The site on this YxeA family protein from Staphylococcaceae posed a mixed chemical problem. Its greasy side chains lay among acidic and polar ones, across helices, loops and a bit of strand, so a binder had to cover hydrophobic surface without stranding the charges beside it. The binder was a nanobody of 117 residues. Every structure and outcome here was computed, and none comes from a binding measurement.

Target sequence: MGVIDQFNPFEKEENGYLKTKKPDGKVDLSRSTYTQKIYDKKGESRKITFTSEKPLKVDRYLMIKHKGAHVSGYIEVDVSDIPEKAFNEIEK

Starting nanobody: DVQLVESGGGVVQPGGSLRLSCVASGYPVSLAVMGWYRQAPGKEREKVAHINSRGNPYYADSAKGRFTISRDESKNTVYLQMNSLRPEDTAAYYCRAIRVRSNGTYWGQGTLVTVSS

Predicted complex (target, then binder):
Amino acid sequence: MGVIDQFNPFEKEENGYLKTKKPDGKVDLSRSTYTQKIYDKKGESRKITFTSEKPLKVDRYLMIKHKGAHVSGYIEVDVSDIPEKAFNEIEK
Amino acid sequence: DVQLVESGGGVVQPGGSLRLSCVASGYPVSLAVMGWYRQAPGKEREKVAHINSRGNPYYADSAKGRFTISRDESKNTVYLQMNSLRPEDTAAYYCRAIRVRSNGTYWGQGTLVTVSS
């Protein structure tokens, strides 16, 4: 496969979990960038980079929807909805 | 909002036992993830144990087999029973609550545990 394909059929959309922190940088005056590990339901990690429209509140839990390194979105989740293995890695 | 008050720390000899208590006010412990963390001098804070809102415990490797986390919902209190204490268990121990509904995180002020002869 020599073609870059953001809809690559061999990449599955998955959920990863993280705890928010201070941003790693800014794209412009309002948008912030974050580079950090996310953990799946098995506790396995991947490093991802994503941008928010404004700085995220720190110490909150997000579910990141992603396909490989591509982030399609995120939502805030309740701590009780985080898979236990992911939570253990986030709060080790 | 949520207040956590630890107690039960002290000085013990190696092989001894201590029970730490964390009394919570302002929020039911059954609706939080309650945890114990510790920080030894010159070291980063580390998790010791937590008990989730459903009552299921989790232990760090350093605590397994020696420490037991439990809670008493009627007293809104979480305990850490520490047995077979070692000098490397010397640390400030902190209670932590993560509220289920708001995900708010709260810390106690800590209680000091010293294990030495």

Residues are numbered sequentially along each chain, not by an antibody scheme, and all mutations were in the binder. In the starting model, its Val33 (CDR1), His50 (CDR2) and Ile98 (CDR3) gathered around the target's Phe87. Binder Arg96 and Lys47 held the target's Glu91, while the middle of CDR3 ran along target residues 77 to 80.

## Candidate 1: positions 50 and 58

Two CDR2 mutations came together, histidine 50 to lysine and tyrosine 58 to serine. The histidine had rested against the target's Phe87, and the tyrosine against its Asn88.

The pair was strongly disfavored by the calculation, and no reliable pose emerged. Removing two rings probably left the target helix poorly covered, though the blame could not be divided.

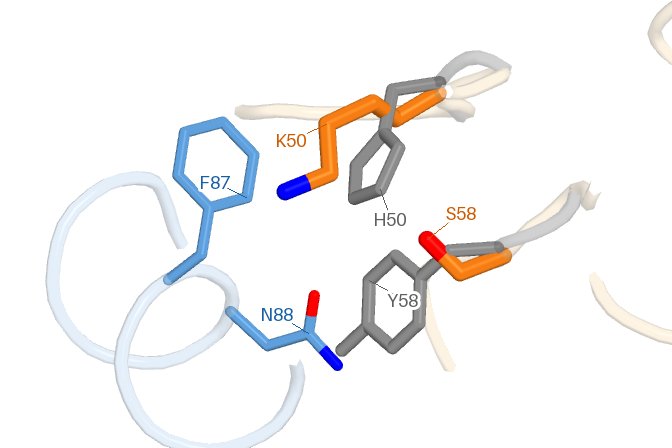
Histidine 50 to lysine and tyrosine 58 to serine, laid onto the earlier pose by target Phe87 and Asn88, with old side chains gray, new ones orange and target residues blue. Only one of the repeated predictions is pictured each time, with dashes for its possible hydrogen bonds; the description keeps to bonds found in a majority of the models.

## Candidate 2: positions 96 and 103

In CDR3, the mutations were arginine 96 to tyrosine and asparagine 103 to threonine. Arg96 had formed a salt bridge with target Glu91, while lying near the like charge of target Lys19. Asn103 had touched the target's Tyr61, Asp78 and Val79 and hydrogen-bonded to the backbone of Val77 and Val79.

The calculation disfavored this heavily and could not place the binder with confidence. Tyrosine cannot form a salt bridge and threonine lacks the amide, so either loss might have mattered.

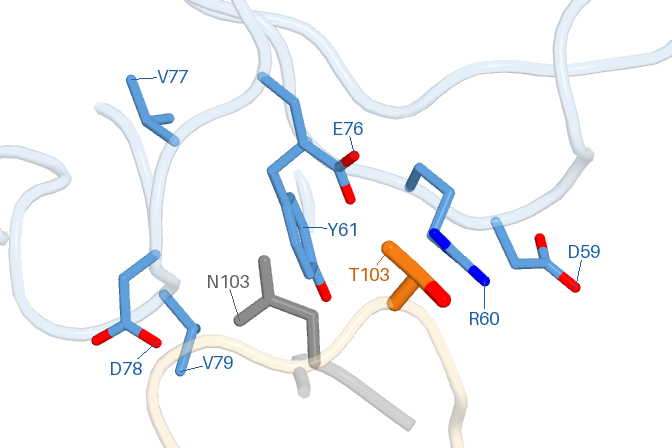
Asparagine 103 to threonine, laid onto the earlier pose near target Tyr61, Val77, Asp78 and Val79.

## Candidate 3: position 101

This candidate changed arginine 101 to lysine, at a CDR3 position that had only grazed the target's Asp78.

It was neither favored nor disfavored, so the starting design remained the running best. The lysine formed a salt bridge with Asp78, but trading one long, positive side chain for another apparently changed little overall.

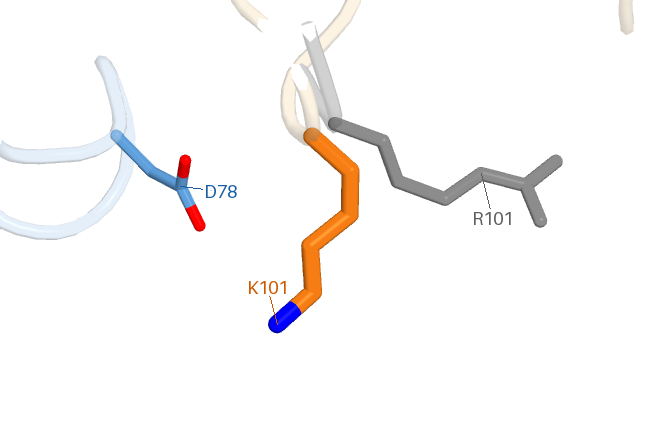
Arginine 101 to lysine, beside target Asp78.

## Candidate 4: positions 96 and 98

Next came arginine 96 to isoleucine with isoleucine 98 to proline. The arginine had paired with target Glu91, and Ile98 had covered target Val79 and Phe87.

The calculation came out strongly against them, leaving no trustworthy pose. The charge pair was no longer possible, and proline, which restricts the backbone, may also have distorted CDR3.

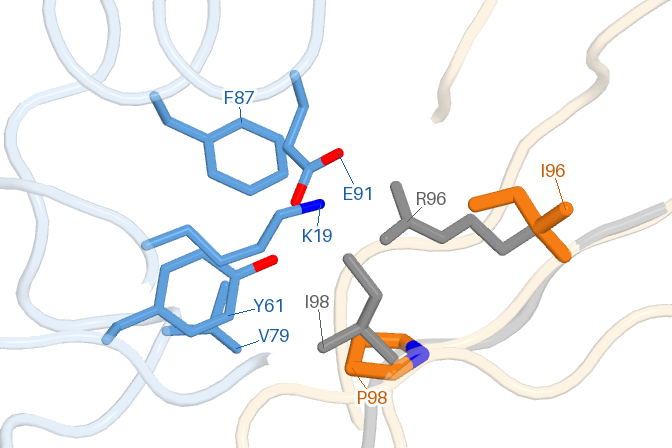
Arginine 96 to isoleucine and isoleucine 98 to proline, laid onto the earlier pose near target Val79, Phe87 and Glu91.

## Candidate 5: positions 33 and 50

Here valine 33 to isoleucine was combined with histidine 50 to valine. Both old residues had contacted the target's Phe87, and Val33 had also reached its Val79.

This was disfavored by a wide margin, and the binder's placement was uncertain. Hydrophobic character alone was evidently not enough. Extra bulk at 33 or the missing ring at 50 may have spoiled the fit.

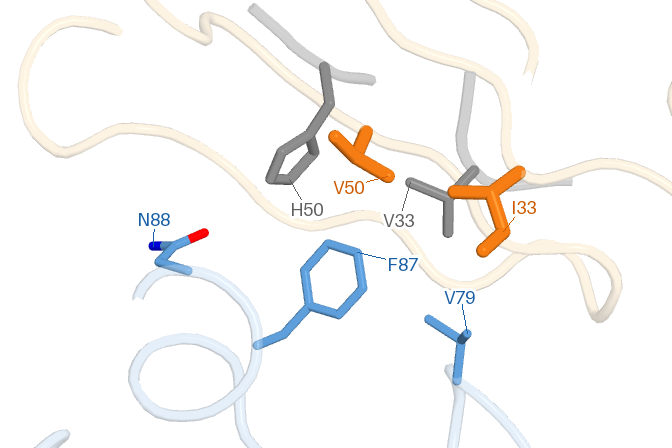
Valine 33 to isoleucine and histidine 50 to valine, with target Val79, Phe87 and Asn88.

## Candidate 6: positions 104 and 105

Glycine 104 to arginine and threonine 105 to serine altered the end of CDR3, where neither residue had kept a consistent contact with the target.

The calculation was indifferent, and the pair was not kept. The new residues also stayed off the target, which probably explained the tolerance. Elsewhere, binder His50 gained a hydrogen bond to target Glu84, to no net benefit.

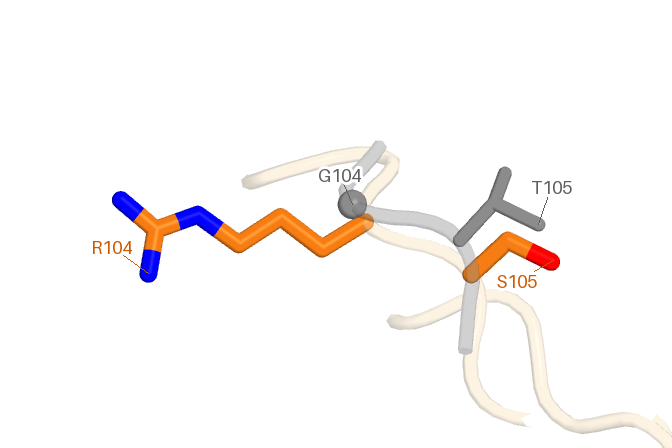
Glycine 104 to arginine and threonine 105 to serine, with no target residue near enough to be drawn.

## Candidate 7: position 101

The single mutation arginine 101 to tyrosine replaced the side chain that had brushed target Asp78.

It was disfavored by the calculation, which found no dependable pose. Since lysine had been tolerated, a positive charge near this acidic part of the target seemed to matter more than the light contact suggested.

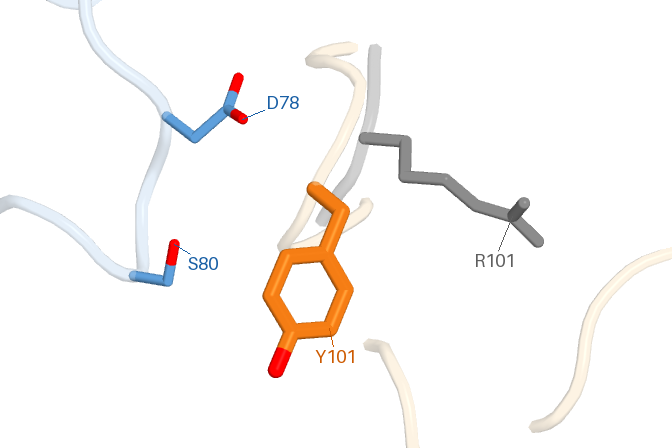
Arginine 101 to tyrosine, near target Asp78 and Ser80.

## Candidate 8: positions 33 and 101

Valine 33 to glycine was paired with arginine 101 to proline. The valine had leaned on target Val79 and Phe87, and the arginine had sat at the edge of target Asp78.

The calculation disfavored the combination, and the pose was unresolved. Glycine could have left a hollow beside the hydrophobic patch, while proline removed a charge and may have bent the loop.

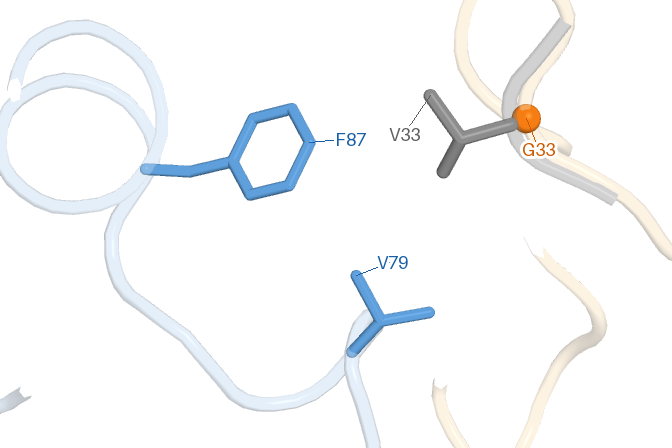
Valine 33 to glycine, laid onto the earlier pose by target Val79 and Phe87.

## Candidate 9: position 96

Arginine 96 to tryptophan was made alone, replacing the salt-bridge partner of target Glu91 and near neighbor of target Lys19.

The result was sharply disfavored, with no convincing pose. This isolated position 96, where tyrosine and isoleucine had also appeared in disfavored candidates. All three lack a charge, suggesting that pairing with Glu91 outweighed any repulsion from Lys19, although poor steric fit could have contributed.

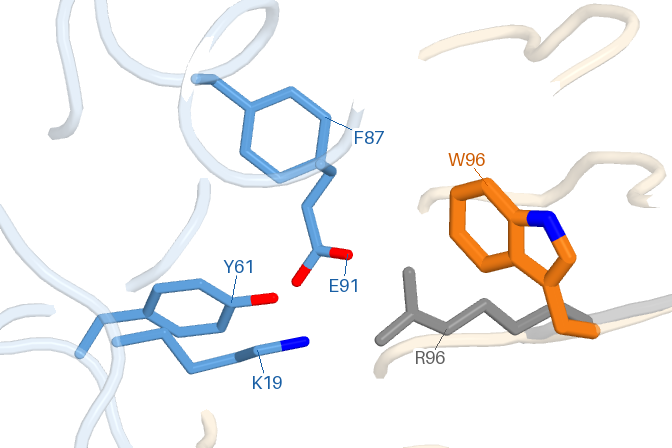
Arginine 96 to tryptophan, laid onto the earlier pose among target Lys19, Tyr61, Phe87 and Glu91.

## Candidate 10: position 98

Isoleucine 98 to leucine moved a branch point in the side chain that had covered target Val79 and Phe87.

The calculation favored it, and it became the running best. Leucine kept both contacts, while binder Val100 gained packing on target Val79 and backbone-to-backbone hydrogen bonds with Val79 and Ser80. Branching farther from the backbone probably let CDR3 settle closer to the target.

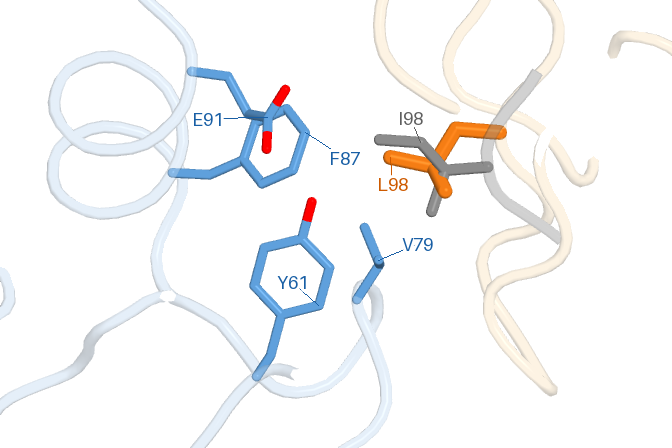
Isoleucine 98 to leucine, among target Tyr61, Val79, Phe87 and Glu91.

## Candidate 11: position 101

On the Leu98 design, the mutation was arginine 101 to serine. In that model the arginine had made a salt bridge with target Asp78 and a hydrogen bond to target Ser80.

Serine was strongly disfavored by the calculation and gave no credible pose. Being short and neutral, it presumably could not replace a long, positive side chain, in line with the lysine and tyrosine results.

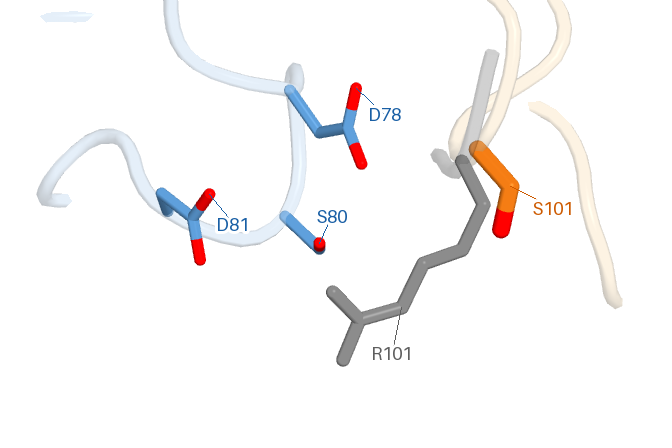
Arginine 101 to serine, near target Asp78, Ser80 and Asp81.

## Candidate 12: positions 54 and 58

CDR2 received arginine 54 to threonine and tyrosine 58 to phenylalanine. Arg54 had made only glancing contact with target Glu84, and Tyr58 had lain against target Asn88.

Favored by the calculation, both were carried into the running best. Thr54 hydrogen-bonded to Glu84, and Phe58 touched the target's Lys92 as well as Asn88. Binder Asn52 gained packing on Glu84 and a hydrogen bond to Asn88. A closer fit along the helix was the likely benefit, though neither mutation could be credited alone. Binder Arg101 lost its salt bridge to target Asp78, so that particular bond appeared dispensable.

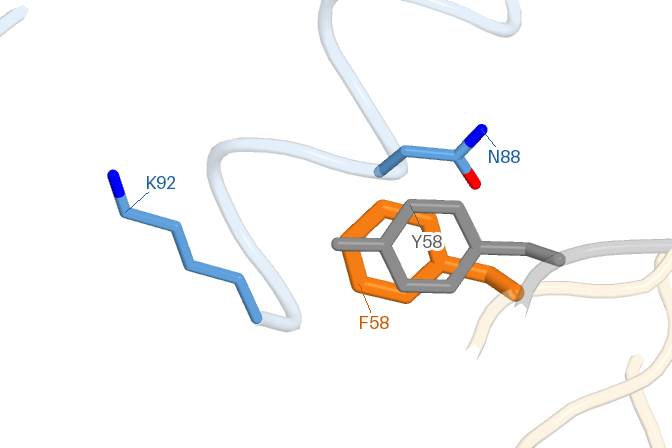
Tyrosine 58 to phenylalanine, against target Asn88 and Lys92.

## Candidate 13: positions 56 and 102

The mutations were asparagine 56 to serine in CDR2 and serine 102 to glycine in CDR3. Asn56 had touched and hydrogen-bonded to target Glu84, and Ser102 had bonded to target Asp78 through its own backbone.

This pair was favored and joined the running best. Both hydrogen bonds survived with smaller residues. Binder Asn52 lost a hydrogen bond to Glu84, and binder Arg96 no longer sat close to target Lys19. Less repulsion or an easier turn at glycine may have helped, but the contacts did not clearly explain the gain.

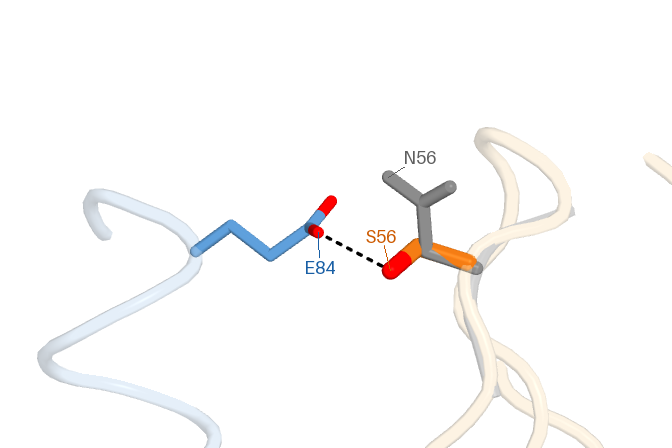
Asparagine 56 to serine, beside target Glu84.

## Candidate 14: positions 52 and 58

Asparagine 52 to isoleucine came with phenylalanine 58 to tyrosine. Asn52 had rested on target Glu84 and hydrogen-bonded to target Asn88, while Phe58 had covered Asn88 and Lys92.

The calculation disfavored this candidate. Ile52 contacted the target's Glu84 and Phe87 but could not keep the bond to Asn88, and Tyr58 retained the same partners. Binder Thr54 lost its bond to Glu84, and binder Asn103 its packing on target Val79. Disruption of the polar network seemed the likelier cause, though the restored hydroxyl could not be ruled out.

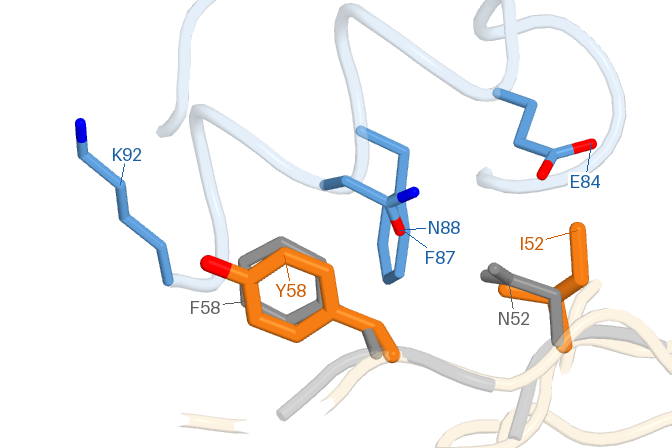
Asparagine 52 to isoleucine and phenylalanine 58 to tyrosine, with target Glu84, Phe87, Asn88 and Lys92.

## Candidate 15: positions 58 and 101

Phenylalanine 58 to alanine was combined with arginine 101 to histidine. The ring had lain on target Asn88 and Lys92, and the arginine had skimmed target Asp78 and Ser80.

Together they were heavily disfavored. Ala58 scarcely reached Asn88, while His101 hydrogen-bonded to Ser80. Binder Asn52 switched its hydrogen bond from Asn88 to target Glu84, Thr54 lost its bond to Glu84, Asn103 came off target Val79, and Arg96 again approached target Lys19. Losing both the ring and the dependable positive charge plausibly unsettled the two loops.

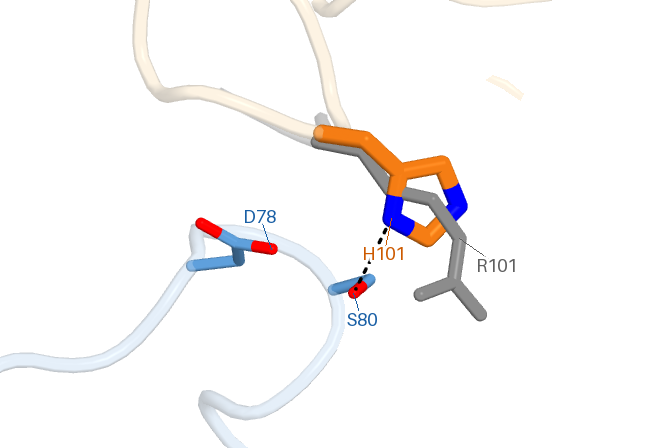
Arginine 101 to histidine, near target Asp78 and Ser80.

## Candidate 16: positions 99 and 103

In CDR3, arginine 99 to lysine accompanied asparagine 103 to serine. Arg99 had hardly met target Val79. Asn103 had touched target Asp78 and Val79 and bonded to the backbone of Val77 and Val79.

The calculation showed no real preference, and the running best stood. Lys99 remained peripheral, Ser103 lay against target Arg60 instead, and binder Arg96 moved near target Lys19. The asparagine's hydrogen bonds thus seemed less essential than they looked.

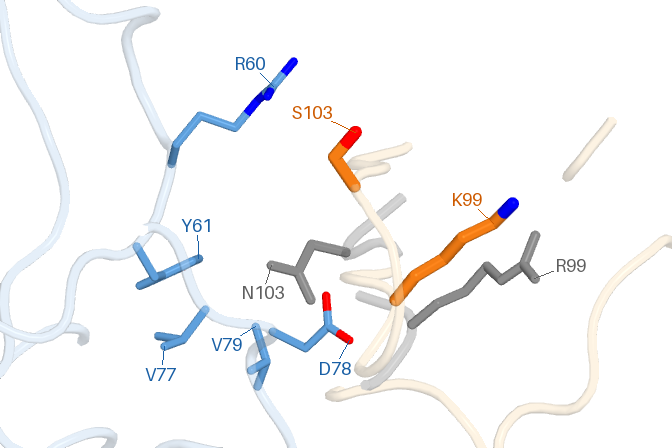
Arginine 99 to lysine and asparagine 103 to serine, near target Arg60, Tyr61, Val77, Asp78 and Val79.

## The resulting design

The best design overall was candidate 13, strongly favored over the start and with a confidently predicted interface. It carried arginine 54 to threonine, asparagine 56 to serine, tyrosine 58 to phenylalanine, isoleucine 98 to leucine and serine 102 to glycine.

Final nanobody: DVQLVESGGGVVQPGGSLRLSCVASGYPVSLAVMGWYRQAPGKEREKVAHINSTGSPFYADSAKGRFTISRDESKNTVYLQMNSLRPEDTAAYYCRALRVRGNGTYWGQGTLVTVSS

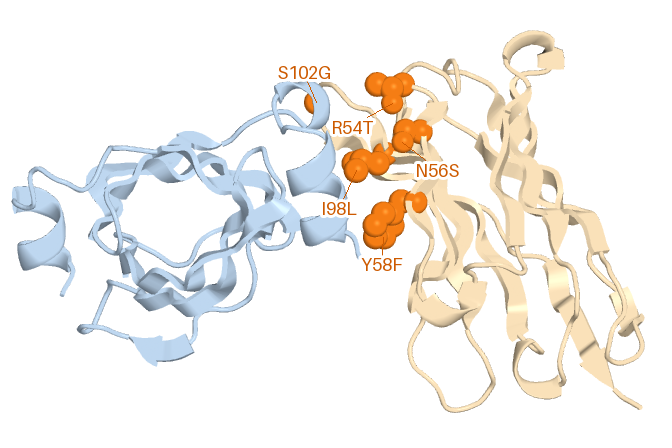
The whole final complex, with the target pale blue, the binder pale orange and side chains that differ from the start as orange spheres.

## What the predictions favored for this target

The predictions favored closely fitted cover for the target's hydrophobic patch. Leucine at binder position 98 spanned Tyr61, Val79 and Phe87, with binder Val33 and His50 also on Phe87. Binder Val100 and Gly102 supplied backbone hydrogen bonds along target residues 78 to 80.

Around that core, they favored arginine at binder position 96 for target Glu91, whose backbone was held by framework Lys47, and arginine or lysine at 101 near target Asp78. In CDR2, the preferred set was small polar residues at 52, 54 and 56 facing target Glu84 and Asn88, with phenylalanine at 58 over Asn88 and Lys92.

The clearest things to avoid were uncharged replacements at binder positions 96 and 101. Small residues at 58, proline at 98, isoleucine at 52 and changes at 33 or 50 also looked unwise, though these were tested only in pairs. Positions 99 and 103 to 105 tolerated some changes without predicted gain.